# Editing a helical minibinder against inosose isomerase

The binder covered a surface of inosose isomerase formed by several helices and adjoining loops, where hydrophobic side chains lie among arginines and other polar residues. The starting design was a 68-residue minibinder with two helices.

Target sequence: MAEFLYCLNTSTIQPTPLLEKVRVAGAAGYKAIEPWNDEIDEYLAKGGSLSDLGKAISDAGLEVVSVIALHSWATTEGDEYVRALDECRRRIDQAVALGSPYIVASPPQEVVDLPHITARFVELLAIGEQAGVTPSMEFLGFVDGINSVSSAWAIAQGARNAKATIVADVFHMIRGGGSVDDLLKIPGHRLANFHINDVPATPDPLTQTDYDRVMVGDGIADLPRVIANLRTIGYRGPISFEIFNKELWTHDPFDVARRGLDRIKALVEA

Starting binder sequence: MSKEIEFLIEELYWTLRLIIKAYKLLIESAEKGDIKSAEKLLEVIYELMEMAKDIIEELEEEIKKAIQ

This is the structural model for those sequences.
């Protein structure tokens, strides 16, 4: 049995049509895929069906490990909050249809009161429990509030629910001013998914955007240490390759996906 | 035992396990002379100890409720 589940996040080859992304991930040798709700919506709007998508994923030998993402649940109020939760339920239903155990809960841009956002996350967890999909708390290094492992974990731990998890990301740990050793703050069974990527030396890592992410092994992140820390906390879940590199988006998607998988396997098997 | 107390005991257990693991990594870093890694790991250990302290305080409150 493989120690980790190698996953392709579909942003890595974003311009490629969704069904082709599925084929490419399977052909490149991944065993999992992580799609986005917005691209599923686009596929459906063009006449696709969730049933056909699910069959294509299964036929490619893939499983869905997480879907991205739930928005607007943390800071909206009144009727806007009601509409935000209705949209969250719709996005959760897509994850259910694809057999995903998780869906990402994206943080707000602004600083939020910890008791408030924790109560809102508890509400998401309850909705997910009814549907059979677990929202997982994300942090983004470039937002003002929930921008670190510690801040995301405070919400998940404060939910007082053993199923509450976070998702962690190499870029966001560094961009948020932390380090890959921050992984040591979380029990591995509370990490739902892990986004692997790499960051360049320039511009300053504390100012980078998602578009600065580079191919695994082409940057300055201590990726061998990342793998060691995942092992130390007992994480045995997906490692999902997630970049938003505009240059790589112009390349053959199979070559990008295959190169990423080979680089990730080389890290794990070293 | 109440579900709240049982949950907090489990959370404390895992937090303490992580402290021990981070401590072992600190020793390894110190033996290699890797001062930057050792400083980062001390910071991690400090935060984990604060988390454990917070969990113990919550446990004390929940136990008091259960006695009433």
């Amino acid at each position: 049995m493989a120690e980790f589940l190698y996953c392709l996040n579909t942003s890595t080859i974003q311009p490629t049509p969704l069904l082709e992304k599925v084929r490419v991930a399977g052909a490149a040798g991944y065993k999992a895929i992580e799609p986005w709700n917005d691209e599923i919506d686009e596929y459906l709007a063009k006449g696709g069906s969730l049933s056909d998508l699910g069959k294509a994923i299964s036929d490619a030998g893939l499983e869905v490990v997480s879907v991205i993402a739930l928005h607007s649940w943390a800071t909206t109020e009144g009727d806007e909050y009601v509409r935000a939760l209705d949209e969250c339920r719709r996005r959760i239903d897509q994850a259910v249809a694809l057999g995903s155990p998780y869906i990402v809960a994206s943080p707000p841009q602004e600083v939020v009161d910890l008791p408030h956002i924790t109560a809102r996350f508890v509400e998401l967890l309850a909705i997910g429990e009814q549907a059979g999909v677990t929202p997982s708390m994300e942090f983004l290094g470039f937002v003002d509030g929930i921008n670190s492992v510690s801040s995301a974990w405070a919400i998940a731990q404060g939910a007082r629910n053993a199923k509450a998890t976070i998702v962690a990301d190499v870029f966001h740990m560094i961009r948020g001013g932390g380090s890959v050793d921050d992984l040591l703050k979380i029990p591995g069974h509370r990490l739902a998914n892990f986004h692997i990527n790499d960051v360049p030396a320039t511009p300053d890592p504390l100012t980078q955007t998602d578009y600065d992410r580079v191919m695994v092994g082409d940057g300055i992140a201590d990726l061998p240490r990342v793998i060691a820390n995942l092992r130390t906390i007992g994480y045995r879940g997906p490692i999902s390759f997630e970049i938003f590199n505009k240059e790589l988006w112009t390349h053959d998607p199979f070559d990008v996906a295959r190169r990423g998988l080979d680089r990730i396997k080389a890290l794990v098997e070293a | 035992m109440s579900k709240e107390i049982e949950f907090l005991i489990e959370e404390l257990y895992w937090t303490l396990r992580l402290i021990i693991k981070a401590y072992k990594l600190l020793i390894e870093s110190a033996e290699k002379g890797d001062i930057k890694s050792a400083e980062k790991l001390l910071e991690v250990i400090y935060e984990l100890m604060e988390m454990a302290k917070d969990i113990i305080e919550e446990l004390e409150e929940e136990i008091k409720k259960a006695i009433q």

Nothing here was made or measured; all structures and outcomes are computed predictions. Each mutant was built from the best design so far, initially the starting design, and compared with it.

## 1. Binder positions 18 and 47

The first mutant changed leucine 18 to isoleucine and glutamate 47 to glutamine. Leu18, in the first helix, had rested against the target's Ile186, Pro187 and Ile233. Glu47, in the second, had hydrogen-bonded to the target's Ser150 and formed a salt bridge with its Lys185.

The mutant ranked far lower and could not be placed reliably on the target. Altered branching at 18 or the lost charge at 47 could have been responsible.

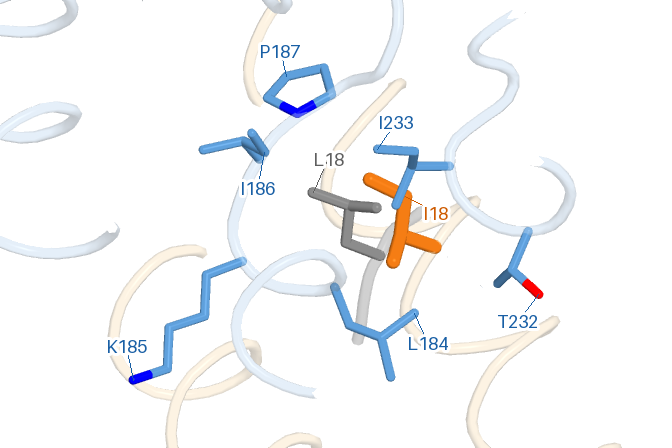
Leucine 18 to isoleucine near the target's Ile186, Pro187 and Ile233, with the old side chain gray, the new one orange and target residues blue. Dashes in these pictures mark polar contacts in a single prediction; the text goes by what most predictions agree on, which may be fewer bonds.

## 2. Binder positions 4 and 41

The edits were glutamate 4 to aspartate and leucine 41 to proline. Glu4 had paired with the target's Arg160, while Leu41 had only grazed its Asp181, Leu184 and Arg225.

Predicted binding was much worse. Asp4 hardly reached Arg160, Pro41 made no lasting contact, and the binder's Ser37 and Lys40 lost their partners. Proline lacks a backbone amide hydrogen and probably distorted the second helix.

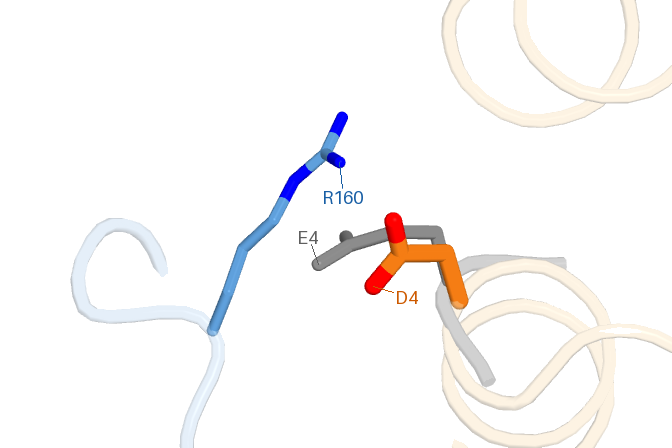
Glutamate 4 to aspartate beside the target's Arg160.

## 3. Binder positions 21 and 55

This mutant carried lysine 21 to leucine and isoleucine 55 to valine. Lys21 had lain against the target's Thr232 and hydrogen-bonded to its backbone; Ile55 had brushed the target's Gln157.

The pair was predicted to be harmless but was not kept. Leu21 still leaned on Thr232, and Val55 remained marginal, suggesting that the hydrogen bond contributed little.

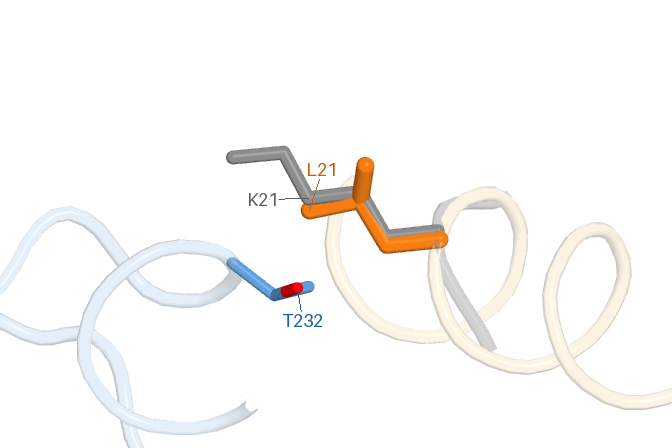
Lysine 21 to leucine beside the target's Thr232.

## 4. Binder positions 7 and 18

Phenylalanine 7 to tyrosine was combined with leucine 18 to tryptophan. Phe7 had covered the target loop of Arg160, Asn161 and Ala162, and Leu18 the hydrophobic patch around Ile186.

The result was a far poorer predicted binder with no dependable binding mode. Tryptophan may have been too bulky for the patch, although this mutant could not separate the edits.

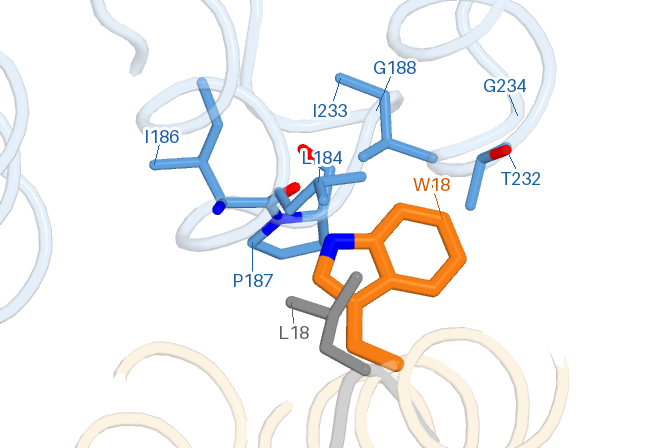
Leucine 18 to tryptophan near the target's Ile186, Pro187 and Ile233.

## 5. Binder positions 11 and 18

Next came glutamate 11 to aspartate and leucine 18 to arginine. Glu11 had formed a hydrogen bond with the target's Gln157 and a salt bridge with its Arg190; Leu18 had occupied the hydrophobic patch.

This mutant was expected to be a much weaker binder, and its placement was uncertain. Burying arginine's charge against nonpolar side chains was a plausible cause.

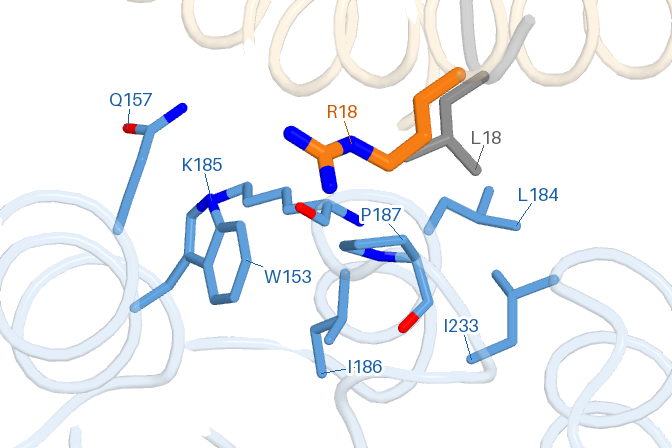
Leucine 18 to arginine near the target's Ile186, Pro187 and Ile233.

## 6. Binder positions 7 and 37

Here the edits were phenylalanine 7 to tyrosine and serine 37 to histidine. Phe7 had lain along the target's Arg160 loop, and Ser37 had hydrogen-bonded to the target's Arg225.

The mutant ranked higher and became the best design so far. Tyr7 preserved the loop packing and added hydrogen bonds to the target's Arg190 and Gln157 backbone. His37 lay against Arg225 and hydrogen-bonded to it and to the target's Asp181, while the binder's Asp34 gained a salt bridge with Arg225.

Both new rings combined packing with polar bonding, so either could have helped. Tyrosine's presence here also implicated tryptophan in mutant 4.

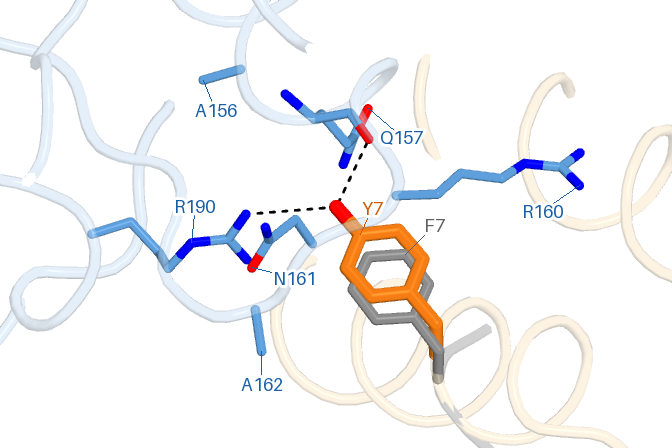
Phenylalanine 7 to tyrosine among the target's Gln157, Arg160, Asn161, Ala162 and Arg190.

## 7. Binder positions 22 and 26

Alanine 22 to serine and leucine 26 to phenylalanine altered first-helix residues that had no persistent contact with the target.

The rank was essentially unchanged, and neither edit was retained. Ser22 just reached the target's Leu184 and Phe26 made no regular contact, so both probably lay too far out to matter.

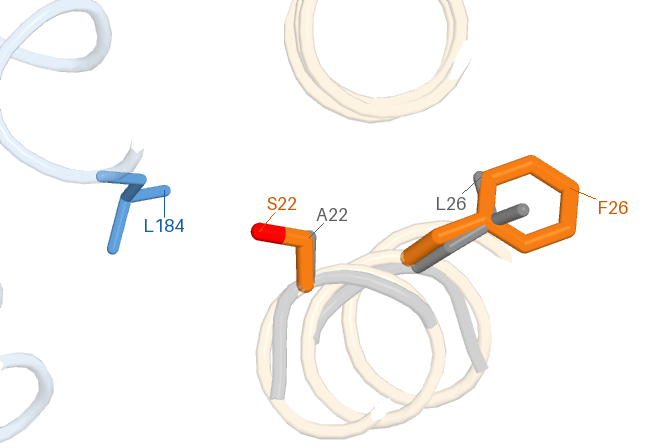
Alanine 22 to serine and leucine 26 to phenylalanine, shown with the target's Leu184.

## 8. Binder positions 18 and 41

This mutant paired leucine 18 to methionine with leucine 41 to tyrosine. Leu18 had sat on the hydrophobic patch, and Leu41 had skimmed the target's Leu184.

It was predicted to bind far worse. Yet Met18 kept the patch contacts, both new residues pressed against Leu184, and Tyr41 hydrogen-bonded to the target's Arg225. Elsewhere, the binder's Asp34 lost its salt bridge, and Tyr7 and Glu11 lost some packing. The added bulk may have shifted the binder, but the contacts did not clearly explain so large a drop.

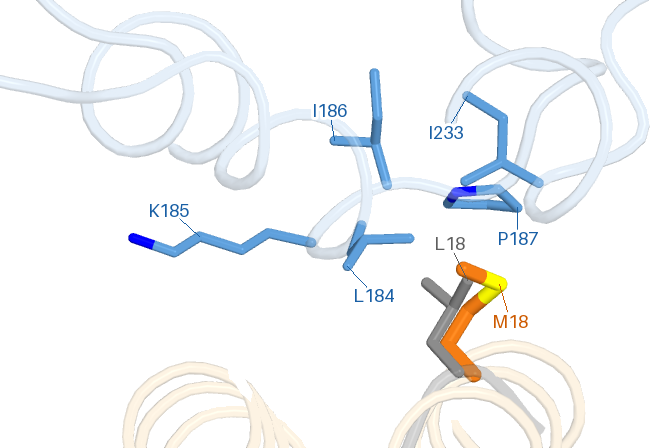
Leucine 18 to methionine near the target's Leu184, Ile186, Pro187 and Ile233.

## 9. Binder positions 8 and 11

The edits were leucine 8 to valine and glutamate 11 to arginine. Leu8 had scarcely met the target's Arg160, whereas Glu11 had engaged its Gln157 and Arg190.

Together they were predicted to be very harmful. Val8 stayed peripheral. Arg11 still hydrogen-bonded to Gln157, but lost the salt bridge and brought positive charge close to Arg160, and the binder's Tyr7 lost its bond to Arg190. Repulsion within this arginine-rich region was the likely cause.

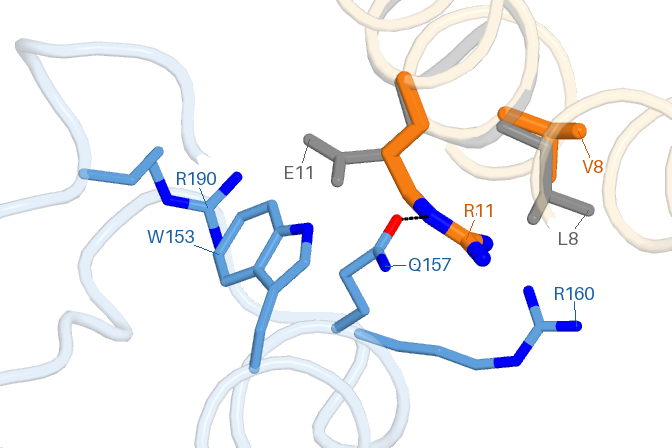
Glutamate 11 to arginine and leucine 8 to valine near the target's Gln157, Arg160 and Arg190.

## 10. Binder positions 4 and 40

Glutamate 4 to aspartate was tried with lysine 40 to serine. In the best design so far, Glu4 had only brushed the target's Arg160, and Lys40 had rested on its Ser179.

The mutant was a better predicted binder, and both edits were carried forward. Asp4 lay against Arg160 in a salt bridge. Ser40 hydrogen-bonded to the target's Asp181, while the binder's His37 lost its bond to that residue. Either short side chain may have suited its polar partner better. The result also pointed to proline as the main problem in mutant 2.

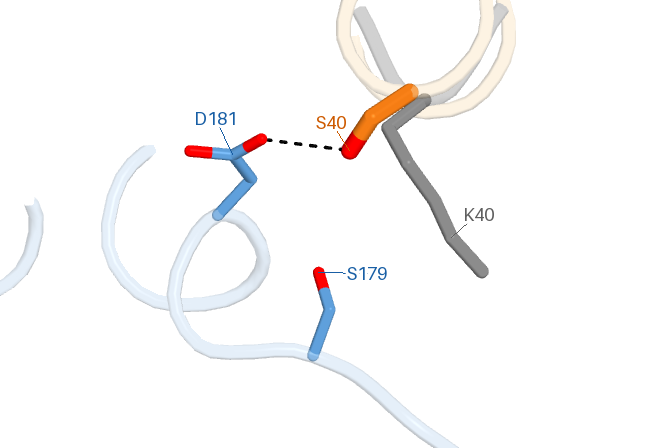
Lysine 40 to serine beside the target's Ser179 and Asp181.

## 11. Binder positions 11 and 37

This mutant introduced glutamate 11 to aspartate and histidine 37 to aspartate. Glu11 had bonded to the target's Gln157 and Arg190, and His37 to its Arg225.

It ranked lower, although Asp11 kept the salt bridge with Arg190 and Asp37 formed one with Arg225. Asp11 no longer hydrogen-bonded to Gln157, the binder's Tyr7 lost its hydrogen bonds, and Asp34 lost its pairing with Arg225. The new salt bridge seemed merely to replace a neighbor's while other bonds were given up.

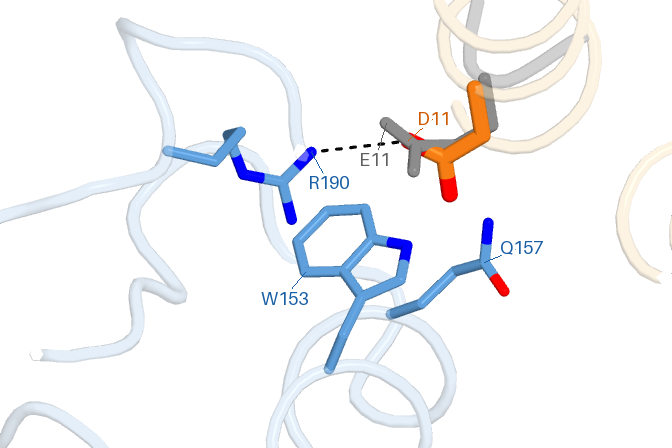
Glutamate 11 to aspartate near the target's Trp153, Gln157 and Arg190.

## 12. Binder positions 11 and 62

Glutamate 11 to valine accompanied glutamate 62 to glutamine. The old residues had formed salt bridges with the target's Arg190 and Arg160, respectively, and Glu11 had also bonded to its Gln157.

Predicted binding was about the same, and the edits were set aside. Val11 retained only packing against Gln157, and Gln62 hardly touched Arg160, against which the binder's Glu58 now settled. Both salt bridges appeared dispensable, perhaps because the binder's Tyr7, Asp4 and Glu58 still engaged these arginines.

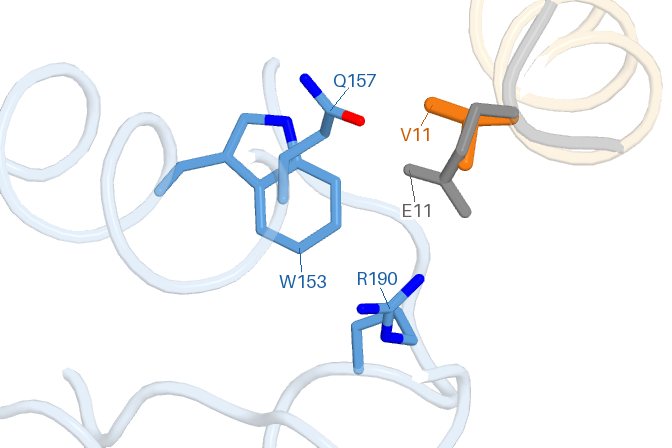
Glutamate 11 to valine near the target's Trp153, Gln157 and Arg190.

## 13. Binder positions 7 and 18

The edits were tyrosine 7 to glutamine and leucine 18 to tyrosine. Tyr7 had covered the target's Arg160 and Asn161 and bonded to its Gln157 and Arg190; Leu18 had contacted the hydrophobic patch.

The mutant ranked much lower, with no trustworthy complex. Removing the ring at 7, crowding the patch, or both could account for this.

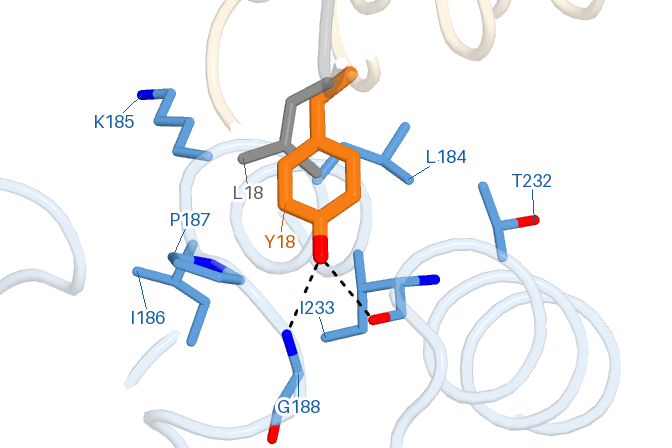
Leucine 18 to tyrosine near the target's Ile186, Pro187 and Ile233.

## 14. Binder positions 21 and 55

Lysine 21 to glutamate was combined with isoleucine 55 to alanine. Lys21 had bonded to the backbone of the target's Thr232, and Ile55 had grazed its Gln157.

The changes were predicted to be neutral and were not adopted. Glu21 lay against Thr232 without the hydrogen bond, Ala55 had no lasting contact, and the binder's Glu11 stopped packing against Gln157. As in mutant 3, position 21 seemed to need little beyond a side chain reaching Thr232.

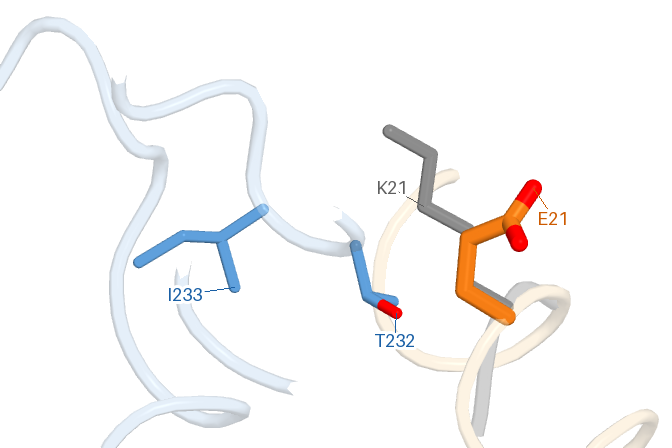
Lysine 21 to glutamate beside the target's Thr232 and Ile233.

## 15. Binder positions 18 and 21

This mutant changed leucine 18 to lysine and lysine 21 to arginine, at residues that had contacted the target's hydrophobic patch and adjacent Thr232.

A far weaker binder was expected, and no reliable placement emerged. Since position 21 had tolerated quite different residues, a charge on the patch was the likelier cause.

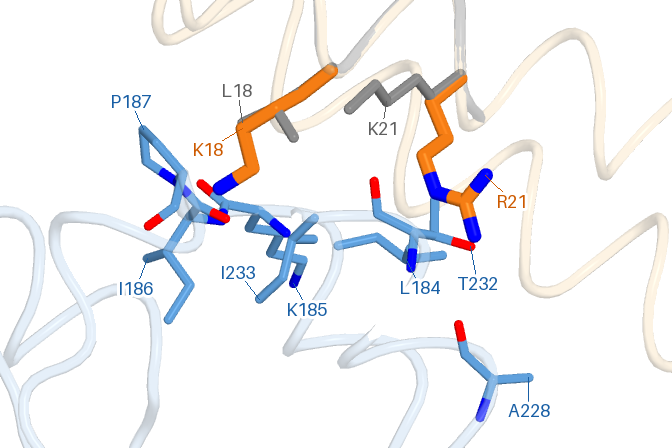
Leucine 18 to lysine and lysine 21 to arginine, overlaid on the earlier design's pose near the target's Ile186, Pro187, Thr232 and Ile233.

## 16. Binder positions 7 and 14

The edits were tyrosine 7 to serine and tryptophan 14 to serine. Tyr7 had lain on the target's Arg160 loop, and Trp14 on its Pro187 and His189.

The mutant was predicted to bind much worse. Ser7 only skimmed Arg160, Ser14 retained just Pro187, and the binder's Glu62 lost its packing against Arg160. Serine was probably too small to cover the surface under these rings, though their separate contributions were unresolved.

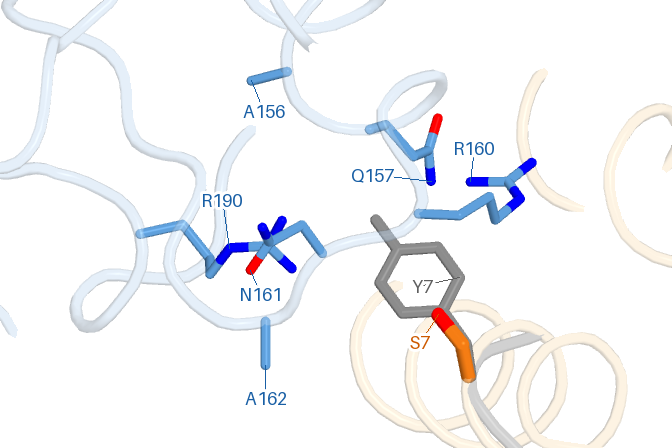
Tyrosine 7 to serine near the target's Gln157, Arg160, Asn161 and Arg190.

## 17. Binder positions 15 and 48

Threonine 15 to tyrosine was paired with leucine 48 to glutamate. Thr15 had brushed the target's Gln157, and Leu48 had lain against its Lys185.

The pair was predicted to be strongly harmful. Tyr15 hydrogen-bonded to the target's Trp153, but the binder's Met51 lost contact with that ring and Glu11 with Gln157. Glu48 barely reached the target's Leu184 and Lys185 and formed no salt bridge. Tyrosine may have displaced its neighbors, while glutamate probably made a poor substitute for nonpolar packing.

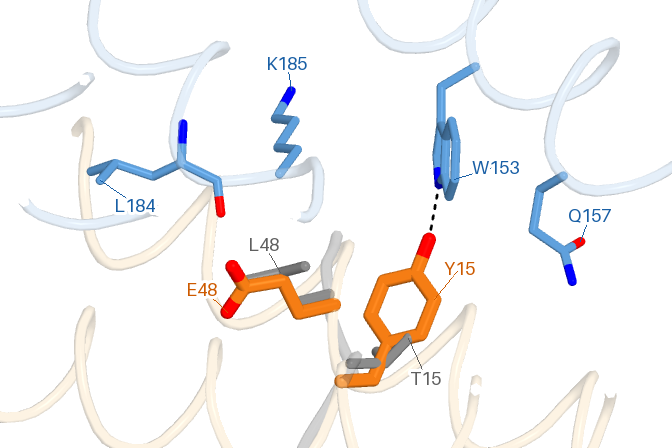
Leucine 48 to glutamate and threonine 15 to tyrosine near the target's Trp153, Gln157, Leu184 and Lys185.

## What the predictions favored

The best design overall was mutant 10, which ranked higher than the start and had a confidently modelled interface. It carried glutamate 4 to aspartate, phenylalanine 7 to tyrosine, serine 37 to histidine and lysine 40 to serine.

Final binder sequence: MSKDIEYLIEELYWTLRLIIKAYKLLIESAEKGDIKHAESLLEVIYELMEMAKDIIEELEEEIKKAIQ

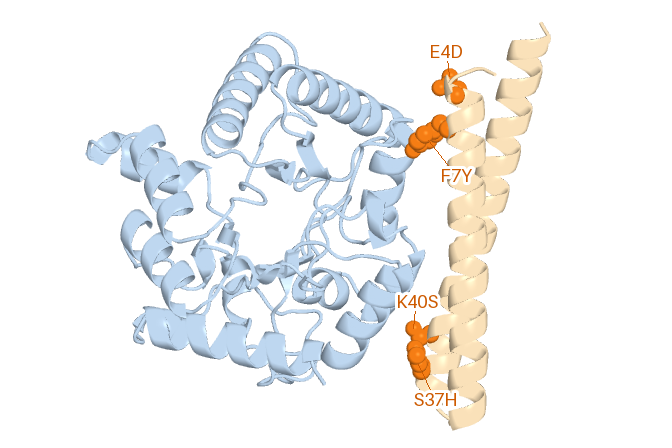
The final complex, with the target pale blue, the binder pale orange and side chains that differ from the start as orange spheres.

Because edits came in pairs, individual preferences remained inferences. On the binder's first helix, the predictions favored leucine at 18 against the target's Ile186, Pro187 and Ile233; every mutant replacing it ranked far lower. They also favored large rings at 7 and 14, with Tyr7 hydrogen-bonding beside the target's Arg160 loop and Trp14 covering its Pro187 and His189.

On the second helix, the favored design placed His37 at the target's Arg225 and Ser40 at its Asp181. Nonpolar Val44, Leu48 and Met51 met the target's Leu184, Lys185 and Trp153, and Glu47 paired with Lys185. Acidic binder residues, including Asp4 and Glu58, complemented Arg160, although not every salt bridge was needed. Binder positions 21, 22, 26, 55 and 62 tolerated the edits tried, and 11 accepted valine.

The predictions argued against charge at binder positions 18 and 48, positive charge at 11, proline within the second helix, and extra bulk at 15, 18 or 41, even where it created new contacts.